# Reading a minibinder's interface with a DUF1330 domain-containing protein, one change at a time

The target is a DUF1330 domain-containing protein from *Rhizorhabdus argentea*.

Target sequence: MSIYVVSVLDKQDPETYMEYSRRARLPLAEVGGEIVVSSDAPVFLEGGEEANRLVILRFNDEEAFDRWWNSETYQNAIPFRHRSAKTFFVAKVPGFEG

Starting minibinder: SKKEVEELKKALESLSEEDKKKFVKIVEATKDDQAFDKAFNEGVKGNKKLFKALGYFFELIANGEKKELEKLFKNSKDEDLEKLAKILESR

Backbone model:
Amino acid sequence: MSIYVVSVLDKQDPETYMEYSRRARLPLAEVGGEIVVSSDAPVFLEGGEEANRLVILRFNDEEAFDRWWNSETYQNAIPFRHRSAKTFFVAKVPGFEG
Amino acid sequence: SKKEVEELKKALESLSEEDKKKFVKIVEATKDDQAFDKAFNEGVKGNKKLFKALGYFFELIANGEKKELEKLFKNSKDEDLEKLAKILESR
Repeated sequence: MSIYVVSVLDKQDPETYMEYSRRARLPLAEVGGEIVVSSDAPVFLEGGEEANRLVILRFNDEEAFDRWWNSETYQNAIPFRHRSAKTFFVAKVPGFEG
Repeated sequence: SKKEVEELKKALESLSEEDKKKFVKIVEATKDDQAFDKAFNEGVKGNKKLFKALGYFFELIANGEKKELEKLFKNSKDEDLEKLAKILESR
């Protein structure tokens, strides 16, 4: 069963946020994760007016997600996101067929 | 560390000319999250050697080894990699 991660954020410090991105993407690639959507200009048709970034990731299964989320490298990246952006949510979402 | 710089040098020497261009494209894109994600996603998929080179590079940047990286790229005798030295100097 595929796992999707949907992140909606307001980037406040783009330089520090890029530090998060650099640190987060290698462990993502290591587990075979895919960047489905990465946008700095999402158009919210309802709600979301304060957000300026939306990311959708895809993992082949929950085990791949768990390896990424719990990796030391990704966990060490999270503080850079917290310092640089208001995180409205990071949601783990199962796909229909997996 | 000087060992990590040497590992990056070896990793870069193992890249094809096409993969060196991808490495440069990804590093050039690091000023813009959307561009970086696009270049990374397109370039790294199934590419073990490129993944390894990027890993060493990002680790060295995170450890504050920017000057050693500039020196490595200047001395590479590869036109694409030499461009990275100037990019790092400007950032």

Every structure and outcome below was computed, with effects read from a structure prediction model's view of the interface, and nothing here has been tested in the lab.

## 1. F40M

Against the target, the F40M variant was predicted to perform on a par with the parent, meaning the best design so far, which here is the starting design. Position 40 lies on the binder's third helix, where the phenylalanine sat against the target's R25, L26 and A29. Methionine kept R25 and L26 but lost A29, which the binder's V44 picked up instead. Methionine is also large and greasy, which probably explains the small effect. The parent stayed as it was.

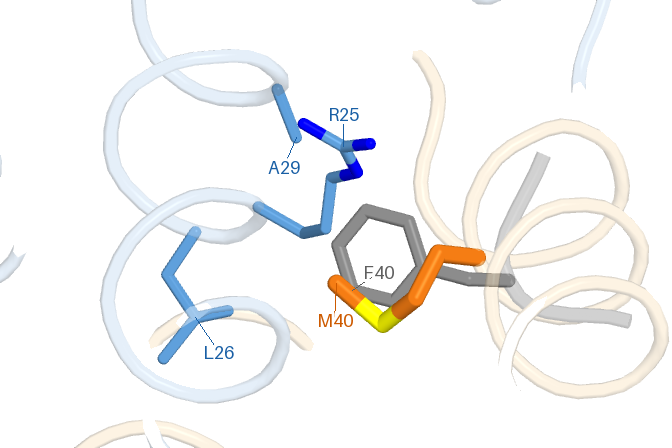
F40M beside the target's R25, L26 and A29, with the old side chain in gray, the new one in orange and the target's residues in blue. Here and below, any dashes link polar atoms that lie close in one sampled model; the text goes by what most predictions agree on, which may be fewer bonds.

## 2. N41L/F58D

With N41L and F58D in place, binding to the target was predicted to be far weaker than for the parent, so neither change was kept. In the parent, N41 on helix 3 hydrogen-bonded to the backbone of the target's I35, and F58 on helix 4 lay against R22 and L26. The variant's interface was not predicted reliably enough to read new contacts. Aspartate gives up the greasy surface that phenylalanine offered L26, a plausible part of the loss, but the two changes cannot be separated.

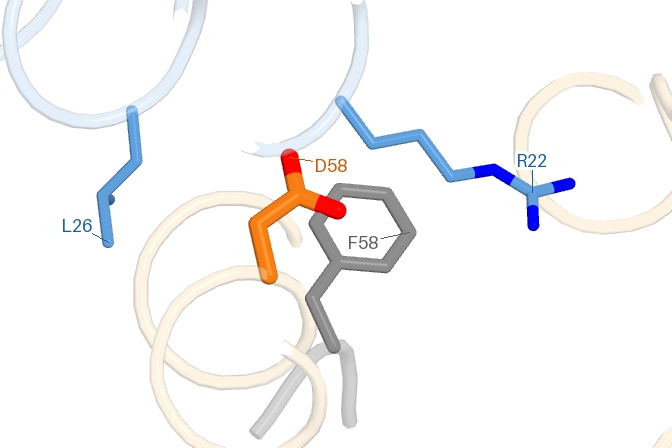
F58D beside the target's R22 and L26.

## 3. Q34E/N41S

For the variant carrying Q34E and N41S, the annotation would read "probably a neutral change". Both positions are on helix 3. The parent's Q34 touched the target's S38 and hydrogen-bonded to the backbone of D40. Glutamate kept that bond but lost S38 and brought a negative charge near D40, itself negative. Serine at 41 lost the asparagine's hydrogen bond to I35 and made only slight contact there. The contacts alone would suggest some cost, and they don't explain why none was predicted. The parent was retained.

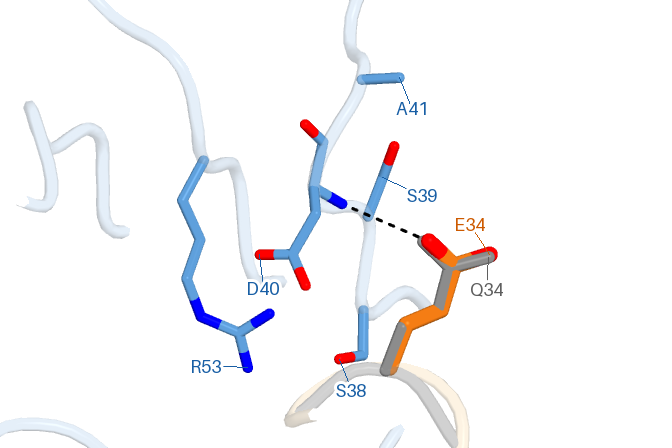
Q34E near the target's S38, D40 and R53.

## 4. E28D

Computationally, the binder carrying E28D bound comparably to the parent, which was left unchanged. Position 28 is on helix 2, and neither the glutamate nor the aspartate had a lasting contact with the target. Swapping one acid for a slightly shorter one, away from the interface, probably gave the prediction little to respond to.

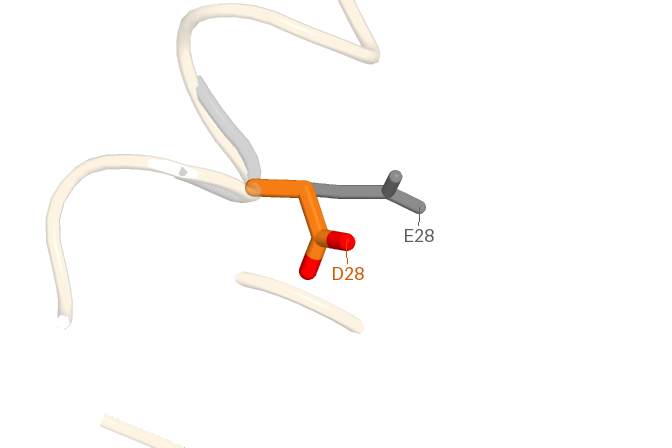
E28D on the binder, with no target residue close enough to be drawn.

## 5. F58L

Against the target, the F58L variant was predicted to perform worse than the parent, and it was dropped. Leucine at this helix 4 position still reached R22 and L26, the same two target residues as phenylalanine. Around it, though, F36 lost S21 and R22, and F40 lost L26, while the backbone of T30 gained a hydrogen bond to R22. Leucine is smaller than phenylalanine and not aromatic, so it may fill this spot less well and leave its neighbors less settled.

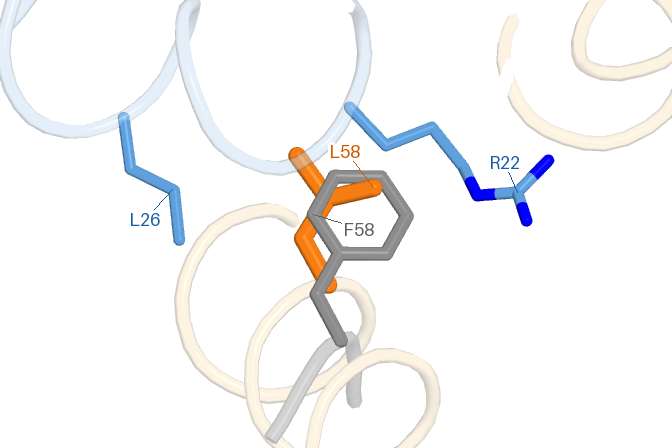
F58L beside the target's R22 and L26.

## 6. A62N

With A62N in place, binding to the target was predicted to be stronger than for the parent, and this variant became the new parent. Alanine 62, on helix 4, had made only glancing contact with the target's E19 and R23. Asparagine hydrogen-bonded to R22 and rested against R23, while D33 lost its contact with R53. The likely reason is that a polar side chain can bond with these arginines where alanine's small, nonpolar one cannot.

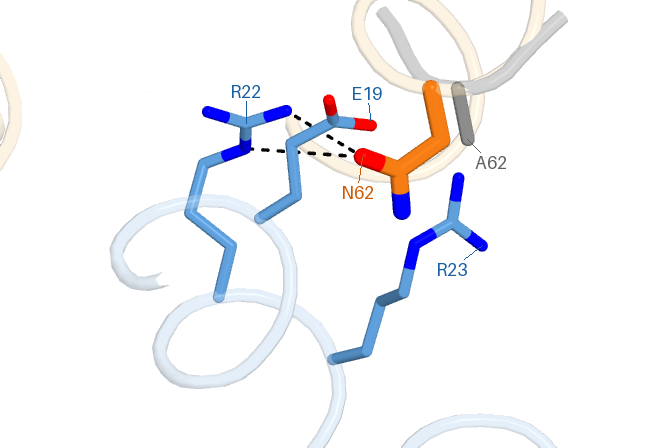
A62N near the target's E19, R22 and R23.

## 7. D33N/F58P

The variant combining D33N and F58P would be annotated "probably a much worse binder", and the parent was kept. D33, on helix 3, paired its charge with the target's K11, touched Y17 and M18, and hydrogen-bonded to S21, despite sitting near the like-charged D40. F58 again covered R22 and L26. No trustworthy placement emerged for either new side chain. Proline tends to disrupt helices, so F58P may have disturbed helix 4, but this pair alone cannot assign the blame.

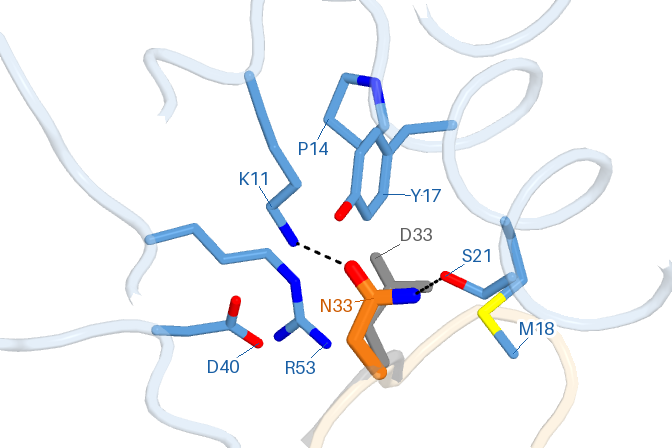
D33N near the target's K11, Y17, S21 and D40.

## 8. K31Y/F51Y

Computationally, the binder carrying K31Y and F51Y bound unfavorably compared with the parent, so both changes were discarded. Lysine 31, in a loop, had only grazed the target's M18; tyrosine grazed M18 and R22. On helix 4, F51 had covered L26, A29 and E30. Tyrosine there kept L26 and E30 and added a hydrogen bond to E30, but lost A29. T30 also gained hydrogen bonds to R22. More hydrogen bonds did not bring a better prediction, and the contacts don't show why.

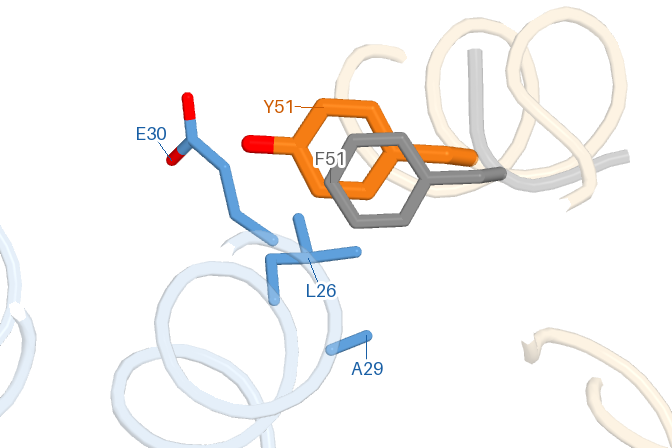
F51Y beside the target's L26, A29 and E30.

## 9. F51I

Against the target, the F51I variant was predicted to perform better than the parent, and it was carried forward. Isoleucine touched only A29, whereas phenylalanine had also reached L26 and E30. The gain therefore did not come from more contact. One possibility is that a compact, greasy side chain suits the small alanine better than a bulky ring does, though the contacts don't prove it.

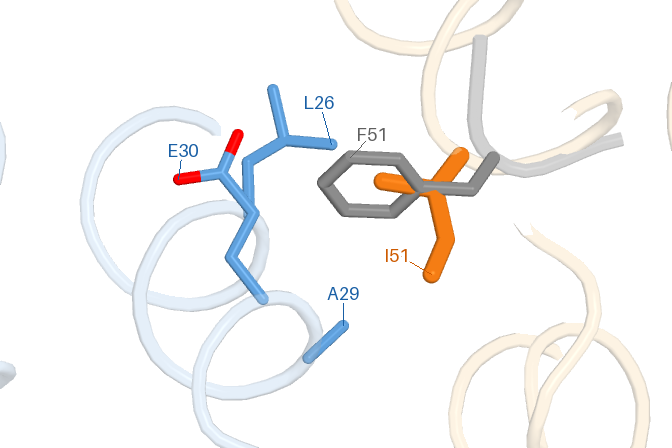
F51I beside the target's L26, A29 and E30.

## 10. F36H

With F36H in place, binding to the target was predicted to be far weaker than for the parent, which stayed in place. Phenylalanine 36, on helix 3, lay against M18, S21, R22 and R25. Histidine kept only R25, adding a hydrogen bond to it. Elsewhere, N62 lost its bond to R22, while D33 regained contact with R53. Histidine is smaller and more polar than phenylalanine, so it probably covers this patch, including the greasy M18, poorly.

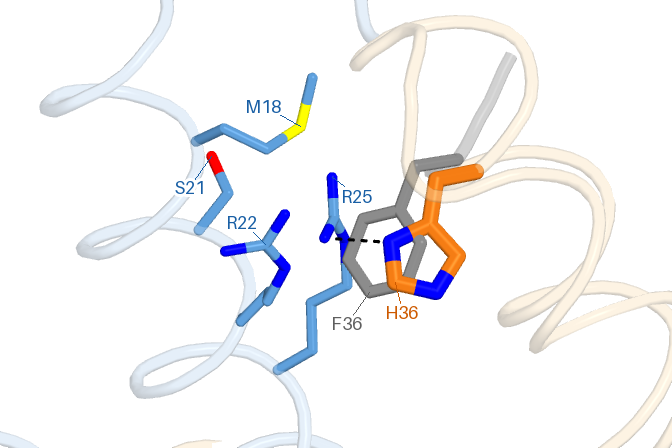
F36H beside the target's M18, S21, R22 and R25.

## 11. K31Q/V44T

The annotation for the variant joining K31Q and V44T would be "probably a better binder", and it became the new parent. Both positions sit at the edge of the interface. Loop residue 31 grazed M18 before and after, and helix 3 residue 44 did the same with A29. The contacts don't explain the gain. Losing lysine's positive charge close to a target surface rich in arginine may have helped, but the credit cannot be divided between the two changes.

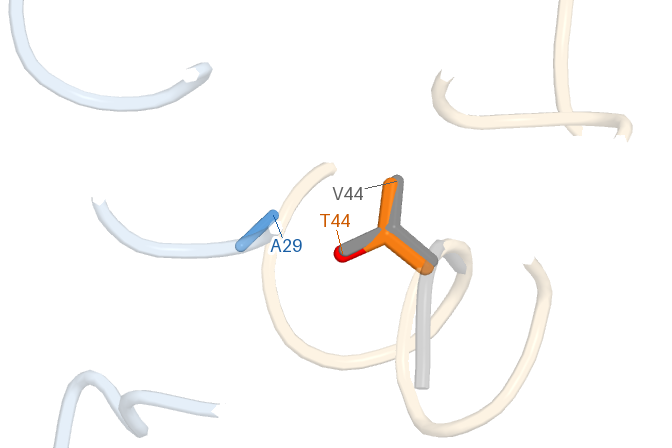
V44T near the target's A29.

## 12. Q31H/F40R

Computationally, the binder carrying Q31H and F40R bound far less favorably than the parent, and neither change was kept. Histidine 31 lost the light touch on M18. At position 40, arginine kept A29 and reached I35, but gave up R25 and L26, and N62 lost its hydrogen bond to R22. Arginine puts a positive charge where the target already has R25, a likely source of repulsion, though Q31H may have contributed.

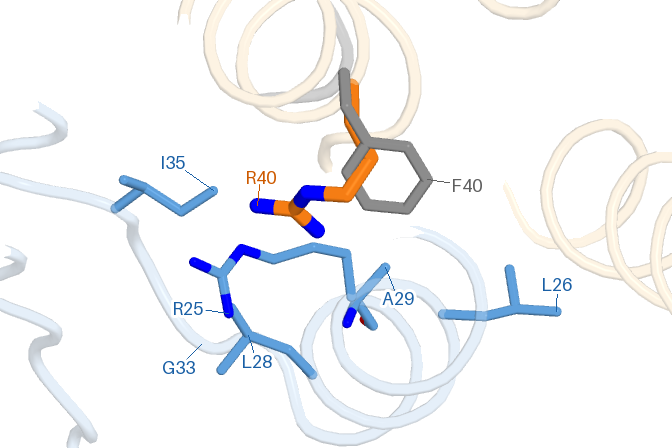
F40R near the target's R25, L26, A29 and I35.

## 13. I51V/N62S

Against the target, the variant with I51V and N62S was predicted to perform on a par with the parent, which remained the design to beat. Valine held the same contact with A29 as isoleucine. Serine hydrogen-bonded to both R22 and R23, where asparagine had bonded to R22 and rested against R23. Both swaps preserved the character of the side chain, greasy at 51 and polar at 62, which probably explains the even result.

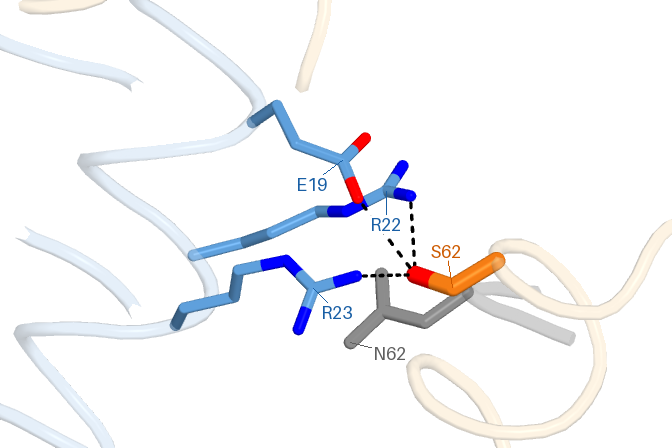
N62S near the target's E19, R22 and R23.

## 14. D33N/F58N

With D33N and F58N in place, binding to the target was predicted to be about the same as for the parent, and the parent was kept. Asparagine 33 replaced the charge pairing with K11 by a hydrogen bond, kept S21 and Y17, lost M18 and gained R53. Asparagine 58 gave up L26 but hydrogen-bonded to R22, including its backbone. These new polar contacts may have offset what was lost.

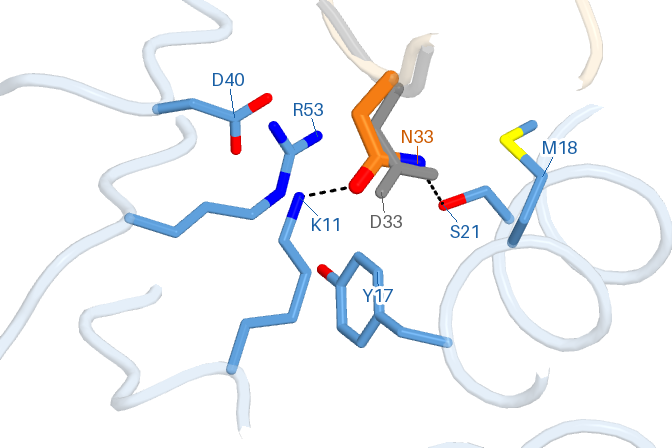
D33N near the target's K11, Y17, S21 and R53.

## 15. D33E/I61A

The variant pairing D33E with I61A would be annotated "probably a worse binder", so the parent was retained. Glutamate 33 kept K11, Y17, M18 and S21 and added a charge pairing with R53. On helix 4, alanine 61 lost a faint touch on R22. Nearby, Q34 lost S38 and F36 lost S21. Glutamate's extra length may have shifted its neighbors, but I61A could equally be involved.

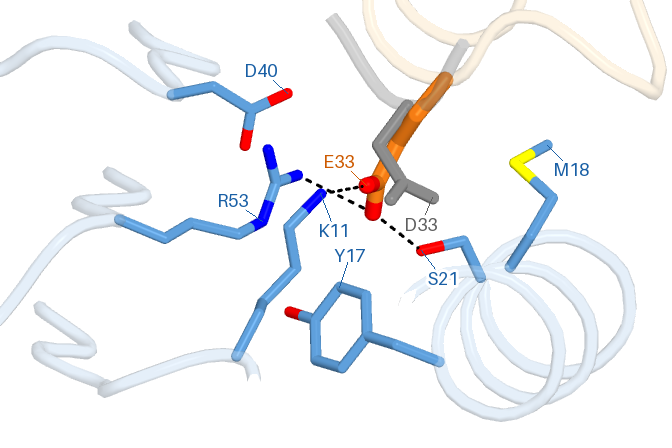
D33E near the target's K11, Y17, S21, D40 and R53.

## 16. F36E

Computationally, the binder carrying F36E bound far less favorably than the parent, and the change was rejected. Phenylalanine 36 had covered M18, S21, R22 and R25; glutamate's position could not be predicted with confidence. Two nearby arginines might seem to welcome a negative charge, yet the prediction fell sharply. Glutamate probably cannot replace the broad, greasy surface of the ring.

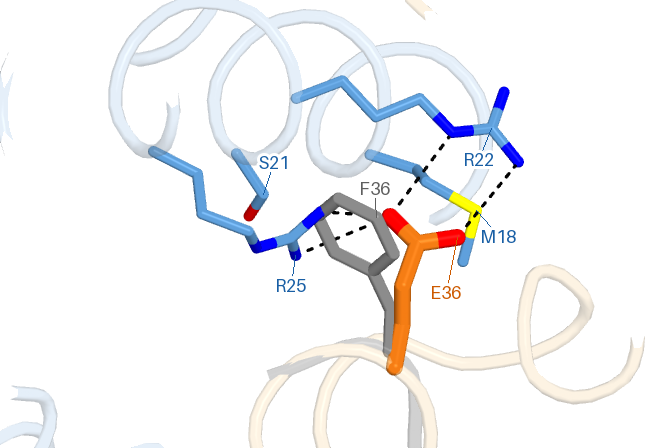
F36E beside the target's M18, S21, R22 and R25.

## The final design

The best design was the parent left standing after the last variant. It carries K31Q, V44T, F51I and A62N, and is predicted to bind far better than the starting design.

Final design: SKKEVEELKKALESLSEEDKKKFVKIVEATQDDQAFDKAFNEGTKGNKKLIKALGYFFELINNGEKKELEKLFKNSKDEDLEKLAKILESR

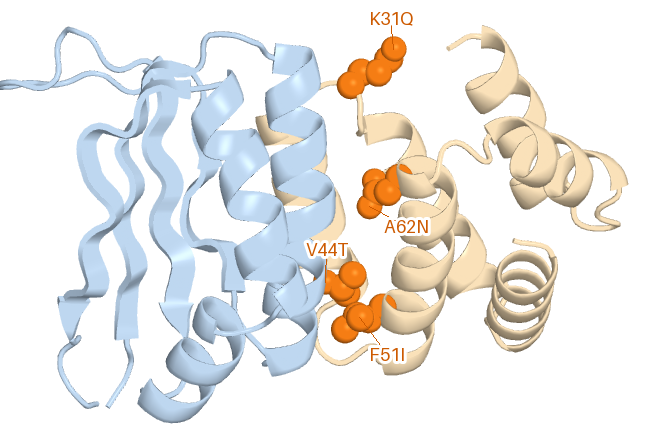
The whole final complex, with the target in pale blue, the binder in pale orange, and the side chains that differ from the start as orange spheres.

## What this target wants from a binder

The predictions favor a binder whose third helix carries most of the interface, with the fourth supporting it. Position 36 wants a large aromatic side chain over M18, S21, R22 and R25: both polar replacements, tried alone, were far worse. Position 40 wants something large and greasy near R25, L26 and A29. Methionine served about as well as phenylalanine, while arginine came with a steep loss, though alongside another change.

Position 51, facing A29, favors a compact greasy residue such as isoleucine, with valine apparently close behind. Position 62 favors a small polar side chain that can hydrogen-bond to the arginines at 22 and 23. At 58, phenylalanine beat leucine directly, but asparagine was tolerated when paired with D33N, so greasiness is not a strict rule there. Proline is best avoided in that helix.

Near K11, aspartate at 33 works well and asparagine may do as well, while the longer glutamate looks doubtful. D37, never varied, pairs its charge with R25 and R53 and seems worth keeping. N41's hydrogen bond to I35 looks dispensable, since serine there, alongside Q34E, cost nothing in the prediction.

The broader caution is that matching charges is not enough. This surface is rich in arginine, but the predictions favor acids at its edges, not in place of the aromatic residue at its center.